Side-chain replacements in a minibinder for a STAS/SEC14 domain-containing protein

The target is a STAS/SEC14 domain-containing protein from Actinomycetota.

Target sequence: MRCEWLEENGLRFLCVDYRGGLSKDEMLTLLEQQVGEVEAAGHGARVLILVDPNDRPHPDFLDAVKHAYRERMDPAGAKVAFVGVSGIGRSVVRGLQLMAGGLGALAFPARDKALEYLAR

Starting binder sequence: SDLSEEQSQALVDMLKTLAEDFSREKMLELLRGFTKPQLRAVIRKMREDPGLEGKIGVTIEDVEEIYRAA

Co-folded model of the target and the binder:
């Protein structure tokens, strides 16, 4: 499954997997699943997001991500770590951080570093 | 190394999307985190399309200054 709750070393987190060449519509569906799970958890969900390196997001998906983070993820207190971003994707993550005024959204080179961040 | 045309256009599309909600000051803060190749790509696109300044809310001179400081 591409959107599921996992537990590792006492940390419960939502793992959301955007890898594998998803279409725009598949990505938008997965984004809604992600946001729905974050909201259903109440407040303070820890989210691990996996992406393919150097993927270029469709402009419509990027717009949806912008609105979802500002309007739903940030108000729910979500703490987000990205793994697999490179190139332009790193600039996208920085943009999300700036949009939310220092939201806990950071990119990491490896899954274990991302989980260490989420556990703090 | 320099961004491809496809990468350069994606970077510009991202800036336009964020500019809908960013002040000039936030856009400048974002650009200060760009690499020199990314800044070169933005400058090139702004030279090719003078209307891009209005769409992203910063001038080419702003981006050139950030590039020189990068």
């Amino acid at each position: 499954m591409r959107c599921e709750w996992l537990e590792e070393n006492g940390l419960r987190f939502l793992c959301v997997d955007y890898r594998g060449g998803l279409s725009k519509d598949e990505m938008l569906t997965l984004l809604e699943q992600q946001v729905g799970e974050v909201e259903a958890a109440g407040h303070g969900a820890r989210v691990l997001i996996l992406v393919d390196p150097n993927d270029r997001p469709h402009p419509d998906f990027l717009d949806a991500v912008k609105h979802a983070y500002r309007e739903r993820m940030d108000p729910a207190g979500a703490k987000v770590a990205f793994v697999g971003v490179s190139g332009i994707g790193r600039s996208v993550v920085r943009g999300l951080q700036l949009m939310a005024g220092g939201l806990g959204a950071l990119a990491f080179p490896a899954r274990d570093k991302a989980l260490e961040y989420l556990a703090r | 190394s320099d961004l491809s045309e496809e990468q350069s256009q994606a970077l510009v599309d991202m800036l336009k999307t964020l500019a809908e909600d960013f002040s000039r000051e936030k856009m400048l803060e974002l650009l200060r985190g760009f690499t020199k190749p990314q800044l070169r790509a933005v400058i090139r696109k702004m030279r090719e399309d003078p209307g891009l300044e209005g769409k992203i809310g910063v001038t080419i001179e702003d981006v050139e200054e950030i590039y020189r400081a990068a």

Every structure and every statement about binding here comes from computational prediction, not from measurement.

What happens if we replace A with Y at position 10, in the binder's first helix? The replacement is predicted to improve binding, and this variant becomes the running best. The starting design cannot be placed reliably on the target. Now Y10 lies against the target's R56, P57 and I88 and hydrogen bonds to the backbone of P57. A broad ring with a polar tip plausibly provides an anchor that alanine cannot.

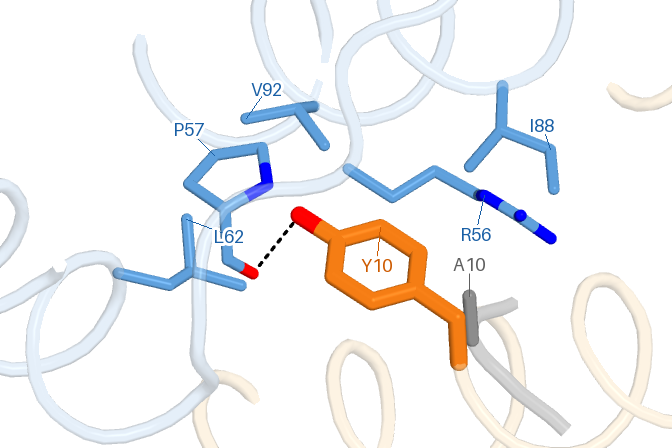
A to Y at position 10, with the old side chain in gray, the new one in orange, and target residues R56, P57, L62, I88 and V92 in blue. Only one of the repeated predictions is pictured each time, with dashes for its possible hydrogen bonds; some don't hold up in repeat predictions, and the text doesn't count them.

How about E to A at position 29, in the second helix? Predicted affinity is about the same, so the running best stays. Alanine gives up a contact with the target's L98 but keeps the hydrogen bond to R94, which involves backbone. The glutamate side chain seems to add little.

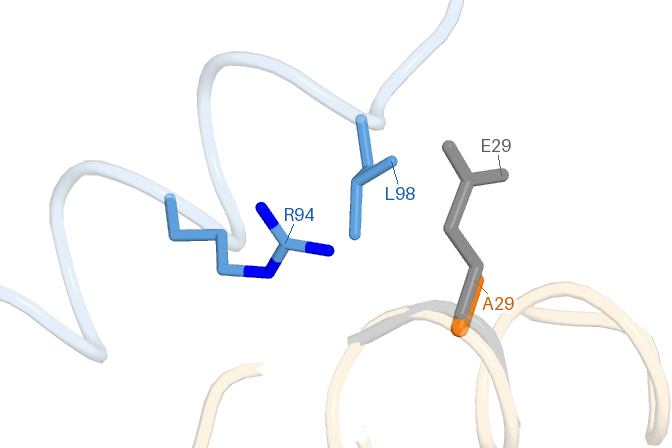
E to A at position 29, with target residues R94 and L98.

And next door, L to I at position 30? The calculation strongly disfavors it, and it is dropped. L30 rests against the target's R94 and L98, whereas the variant has no dependable bound arrangement. Isoleucine is just as hydrophobic, but it branches closer to the backbone, so shape is the likely problem.

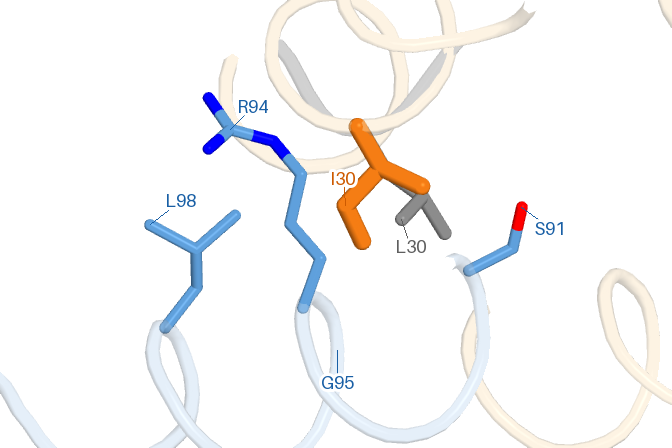
L to I at position 30, with target residues S91, R94, G95 and L98.

What does Q to E at position 7, in the first helix, do? This variant is predicted to bind more tightly and becomes the running best. E7 keeps glutamine's contact with the target's I88 and adds a salt bridge to R56, while the binder's Y10 now reaches the target's L62. A negative charge near arginine may help, as may the added packing.

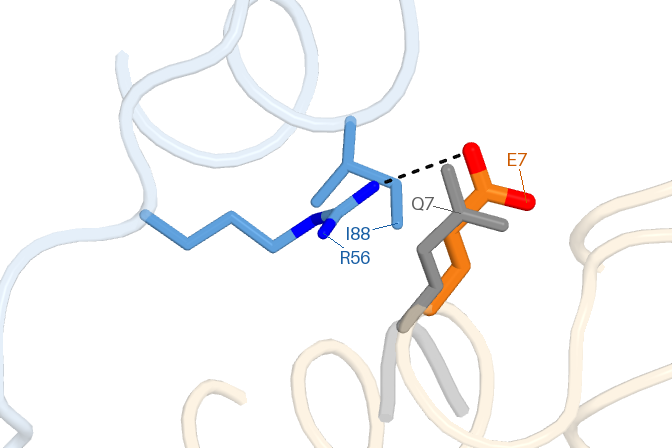
Q to E at position 7, with target residues R56 and I88.

Suppose we make T to I at position 17, further along that helix? Predicted affinity is higher, and the replacement is carried forward. Threonine touches the target's D63 and has a backbone hydrogen bond with K66. Isoleucine keeps both and also meets P59, whose nonpolar ring probably suits the larger, oilier side chain.

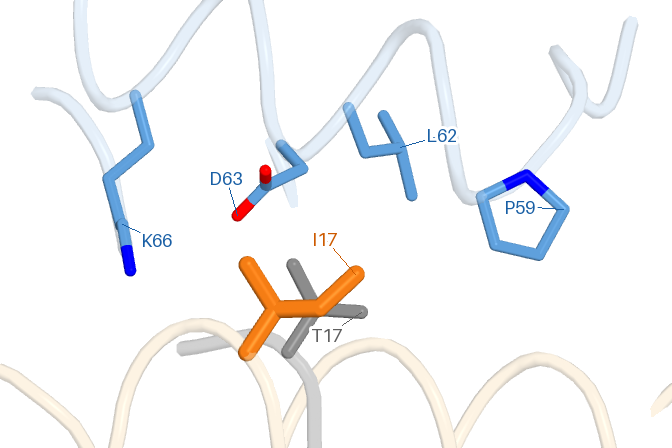
T to I at position 17, with target residues P59, L62, D63 and K66.

What about E to V at position 7? Predicted binding is essentially unchanged, and E7 stays. In this comparison glutamate shows only its contact with the target's I88, and valine leans on R56 instead. The binder also loses L3's contact with I88 and E29's hydrogen bond to the target's R94. The salt bridge thus appears intermittent, and a charge here is not essential.

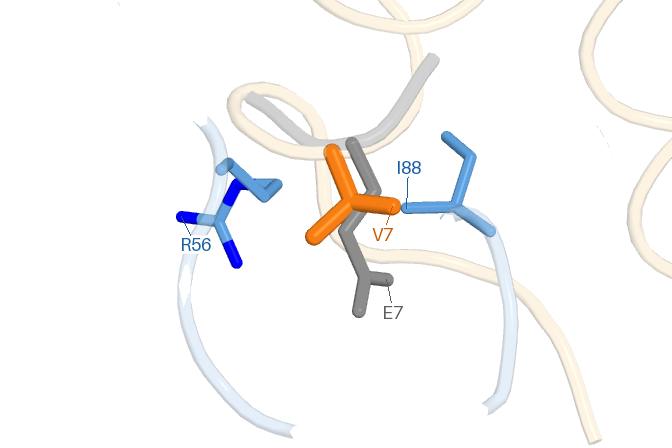
E to V at position 7, with target residues R56 and I88.

How does L to I at position 30 fare now that the binder carries E7 and I17? It is predicted to impair binding severely and is set aside. Leucine's packing against the target's R94 and L98 again gives way to an uncertain placement of the whole binder. The gains in the first helix apparently cannot compensate.

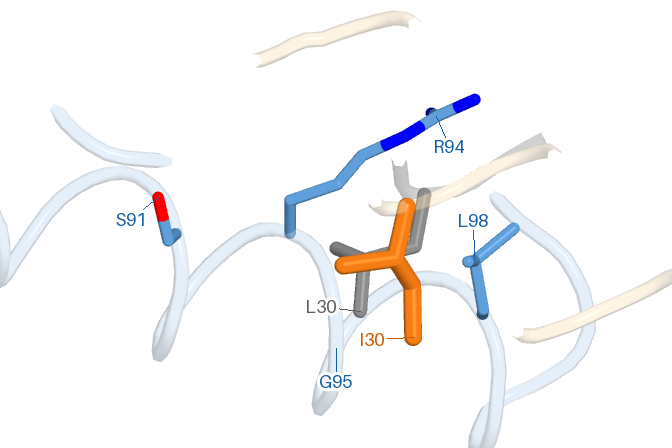
L to I at position 30, with target residues S91, R94, G95 and L98.

What if we combine L to F at position 18, S to D at position 23 and E to A at position 29? Predicted affinity is much higher, and all three enter the running best. At the end of the first helix, L18 meets only the target's G95, while F18 spreads over K66, G95 and L96. Glycine has no side chain, which leaves room for a flat ring. Binder position 23, in a loop, makes no lasting target contact as either residue, and position 29 keeps its contacts. Along the first helix, Y10 and D13 gain the target's P59 and I17 gains L62, while Y10 loses L62 and L3 loses I88. F18 is the likeliest contributor, but this variant alone cannot separate the three.

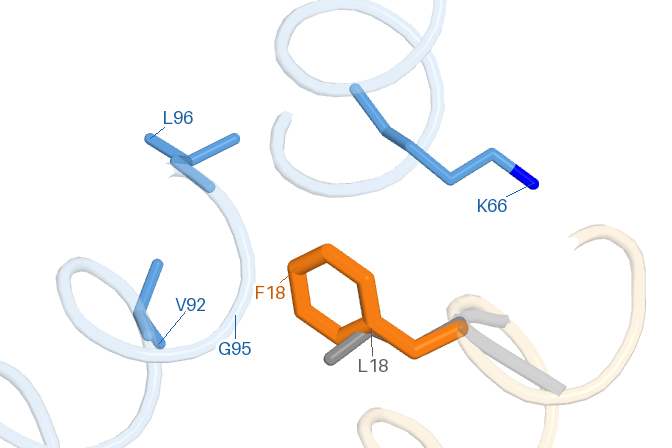
L to F at position 18, with target residues K66, V92, G95 and L96.

What follows from F to K at position 22, in the loop after the first helix? The variant is predicted to bind more weakly and is not kept. F22 covers the target's G95, L98 and M99, whereas lysine finds no steady partner. The binder's F18 picks up M99, but that does not seem to make up for removing a ring from this nonpolar patch.

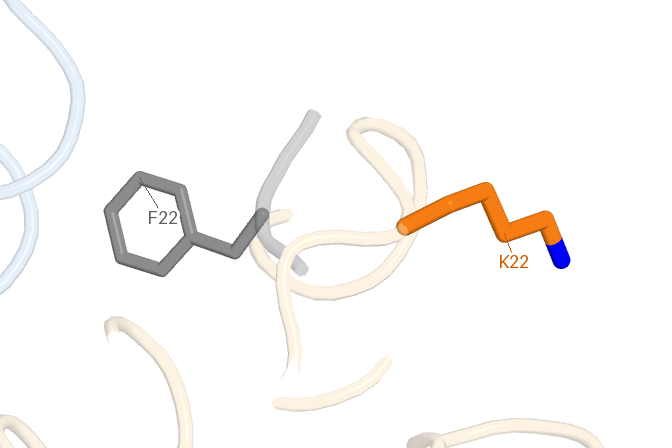
F to K at position 22, with the old binder laid onto the new pose and no target residue close enough to be drawn.

And E to Q at position 6, early in the first helix? The calculation has no real preference, so E6 remains. Both side chains only graze the target's R56, so removing the charge presumably disturbs little.

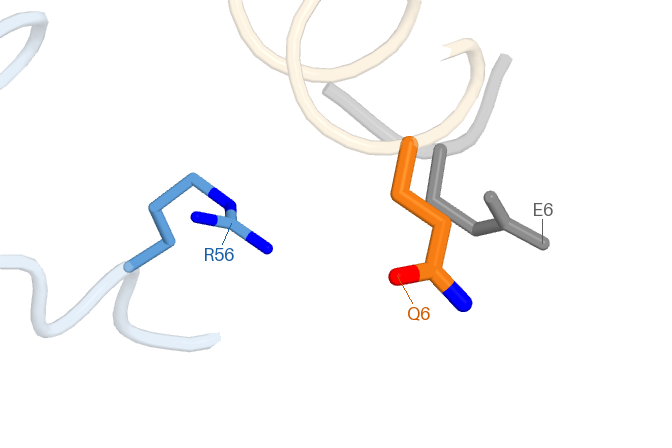
E to Q at position 6, with target residue R56.

What happens with D to G at position 13, in the middle of that helix? Predicted affinity hardly moves, and the running best is retained. Glycine loses aspartate's contact with the target's P59, which therefore looks dispensable. Meanwhile the target's R56 gains a salt bridge with the binder's E6 and loses packing with E7.

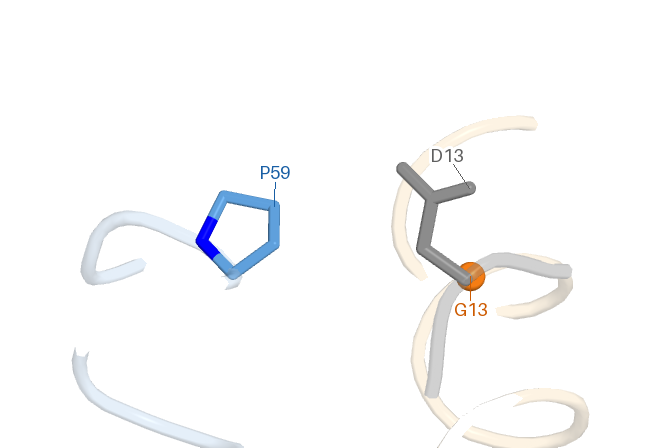
D to G at position 13, with target residue P59.

How about E to Q at position 7 together with Q to E at position 38, in the third helix? The pair is predicted to impair binding and is discarded. Q7 still touches the target's I88 but loses both the packing and the salt bridge with R56. Position 38 hydrogen bonds to the target's S91 either way. The loss at R56 fits the earlier preference for E over Q, though the new charge at position 38 could share the blame.

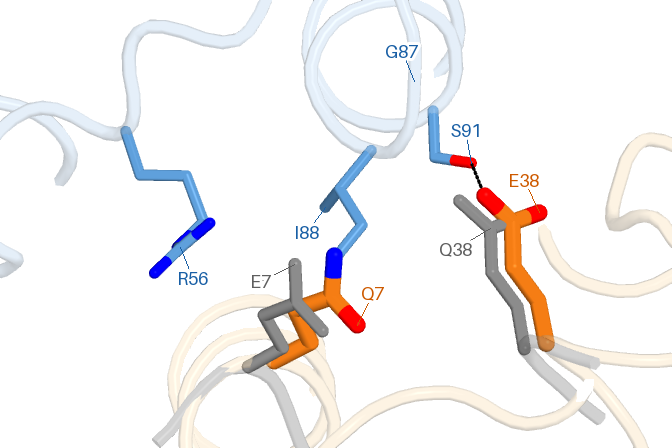
Q to E at position 38 and E to Q at position 7, with target residues R56, G87, I88 and S91.

What do I to L at position 17 and L to I at position 30 do together? Predicted affinity is far lower, and neither is adopted. L17 keeps the target's L62 and D63 and the backbone hydrogen bond with K66, but no longer packs against P59 or K66. I30 touches the target's G95 instead of R94 and L98. Because I30 is so damaging alone in the predictions, we cannot tell how much L17 matters.

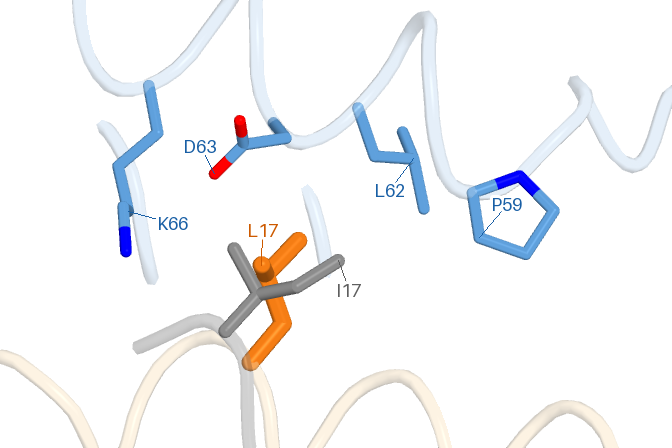
I to L at position 17, with target residues P59, L62, D63 and K66.

What about F to L at position 18 on its own? This variant is predicted to bind much more weakly, so F18 stays. Leucine only brushes the target's K66 and G95 and misses L96. The binder's L11 and M14 also lose the target's I88 and L62, respectively. This isolates one of the three earlier replacements, and suggests that the ring both fills its own site and helps seat the helix.

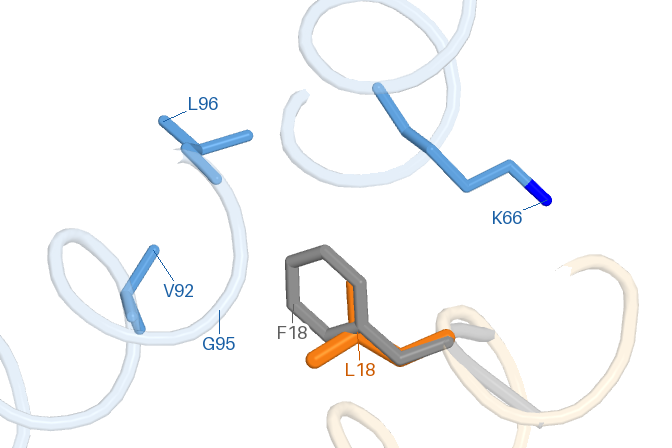
F to L at position 18, with target residues K66, V92, G95 and L96.

Suppose we try D to S at position 21, at the tip of the first helix? Predicted binding is much the same, and D21 is retained. Aspartate forms salt bridges with the target's K66 and R70. Serine loses these but still touches K66 and hydrogen bonds to it. Exposed charge pairs compete with water, which may be why a neutral polar group can stand in.

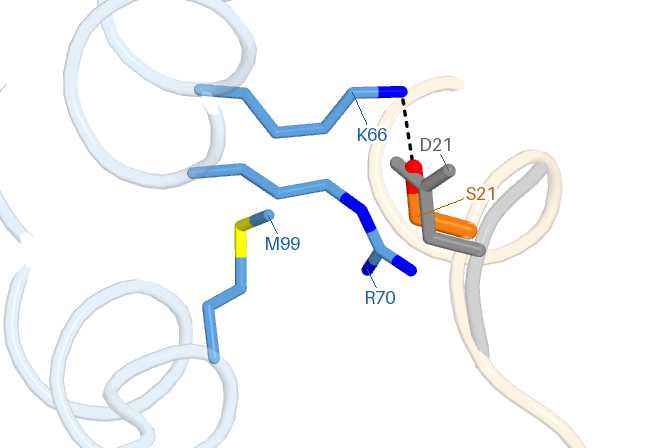
D to S at position 21, with target residues K66, R70 and M99.

What comes of E to Y at position 7 with L to F at position 11, both in the first helix? The calculation disfavors the pair, and the running best stands. Y7 still lies against the target's R56 and I88 but cannot form a salt bridge, although the binder's E6 makes one instead. F11 touches I88 just as leucine does. The extra bulk reaches no new partner, but the contacts do not show which replacement is responsible.

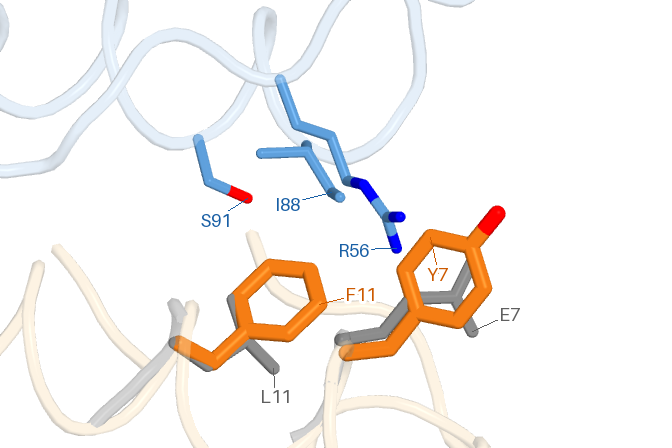
E to Y at position 7 and L to F at position 11, with target residues R56, I88 and S91.

And F to M at position 34, in the loop before the third helix, along with Q to M at position 38? These are predicted to improve binding, and both join the running best. F34 rests on the target's S91, which M34 scarcely reaches. M38 trades a hydrogen bond with S91 for packing against the target's G87 and I88, a surface that should suit a flexible nonpolar chain. The binder's Y10, K26 and L30 gain the target's L62, L98 and S91, respectively, while a few other contacts lapse, including A29's hydrogen bond to R94. The credit belongs to the pair.

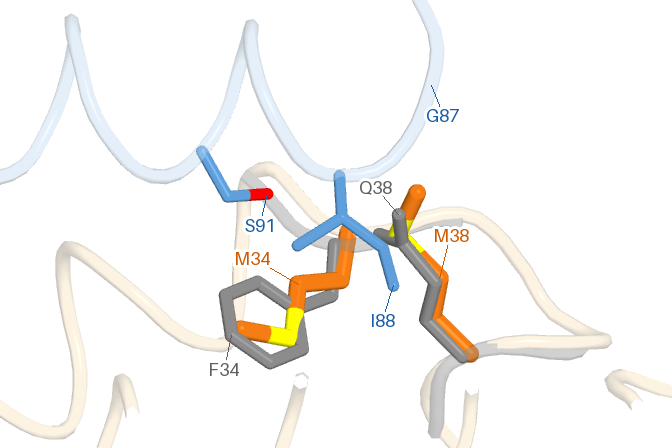
Q to M at position 38 and F to M at position 34, with target residues G87, I88 and S91.

What does Y to E at position 10 do? Predicted affinity stays roughly level, and Y10 is kept. Glutamate gives up the target's P57, L62 and I88, including the backbone hydrogen bond, but stays against R56 and forms a salt bridge with it. That pairing may offset the lost packing, or the rest of the interface may now depend less on this anchor.

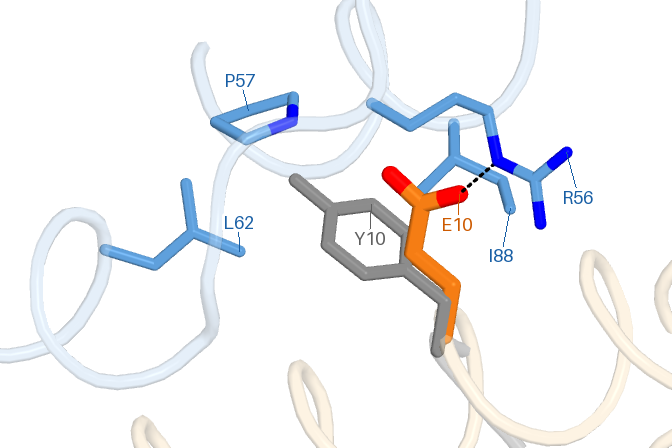
Y to E at position 10, with target residues R56, P57, L62 and I88.

How does F to K at position 22 fare alongside M34 and M38? Predicted affinity is lower, and F22 stays. Lysine again abandons the target's G95, L98 and M99. The binder's K26 now touches M99 and hydrogen bonds to the backbone of L98, but this apparently cannot substitute for the ring, and E7's salt bridge to the target's R56 is lost too.

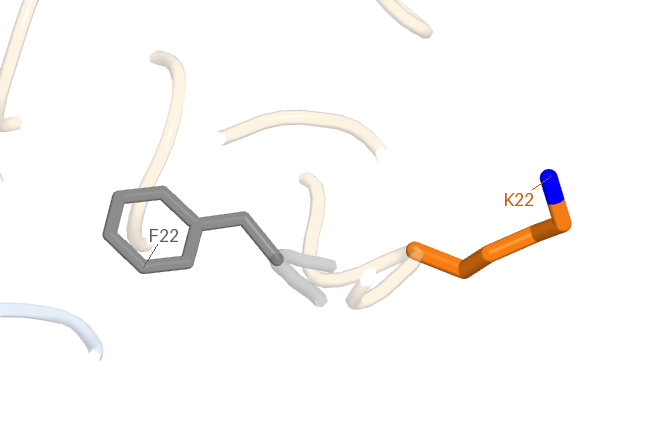
F to K at position 22, with the old binder laid onto the new pose and no target residue near enough to be shown.

The best design overall carries E7, Y10, I17, F18, D23, A29, M34 and M38. It is predicted to bind far more tightly than the starting design, with a confidently modelled interface.

Final binder sequence: SDLSEEESQYLVDMLKIFAEDFDREKMLALLRGMTKPMLRAVIRKMREDPGLEGKIGVTIEDVEEIYRAA

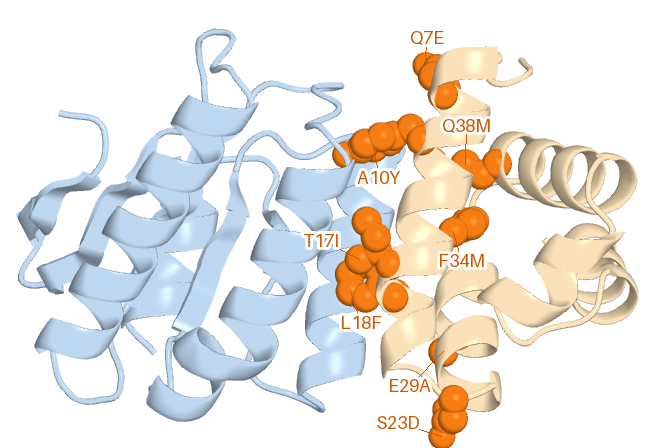
The whole final complex, with the target in pale blue, the binder in pale orange, and side chains that differ from the start as orange spheres.

So what does this target want from a binder? The predictions favor well-shaped nonpolar side chains over the target's R94, G95, L96, L98 and M99: phenylalanine at binder positions 18 and 22, and leucine at 30. They also favor isoleucine over threonine at 17, against the target's P59 and L62, and the methionine pair at 34 and 38, with M38 on the target's G87 and I88.

Around the target's R56 the calculation allows more choice: tyrosine or glutamate at binder position 10, and glutamate or valine at 7. Positions 6, 13, 21 and 29 each tolerate losing their negative charge. The replacements to avoid, on these predictions, are above all isoleucine at 30 and leucine at 18, followed by lysine at 22 and the pairs Q7 with E38 and Y7 with F11.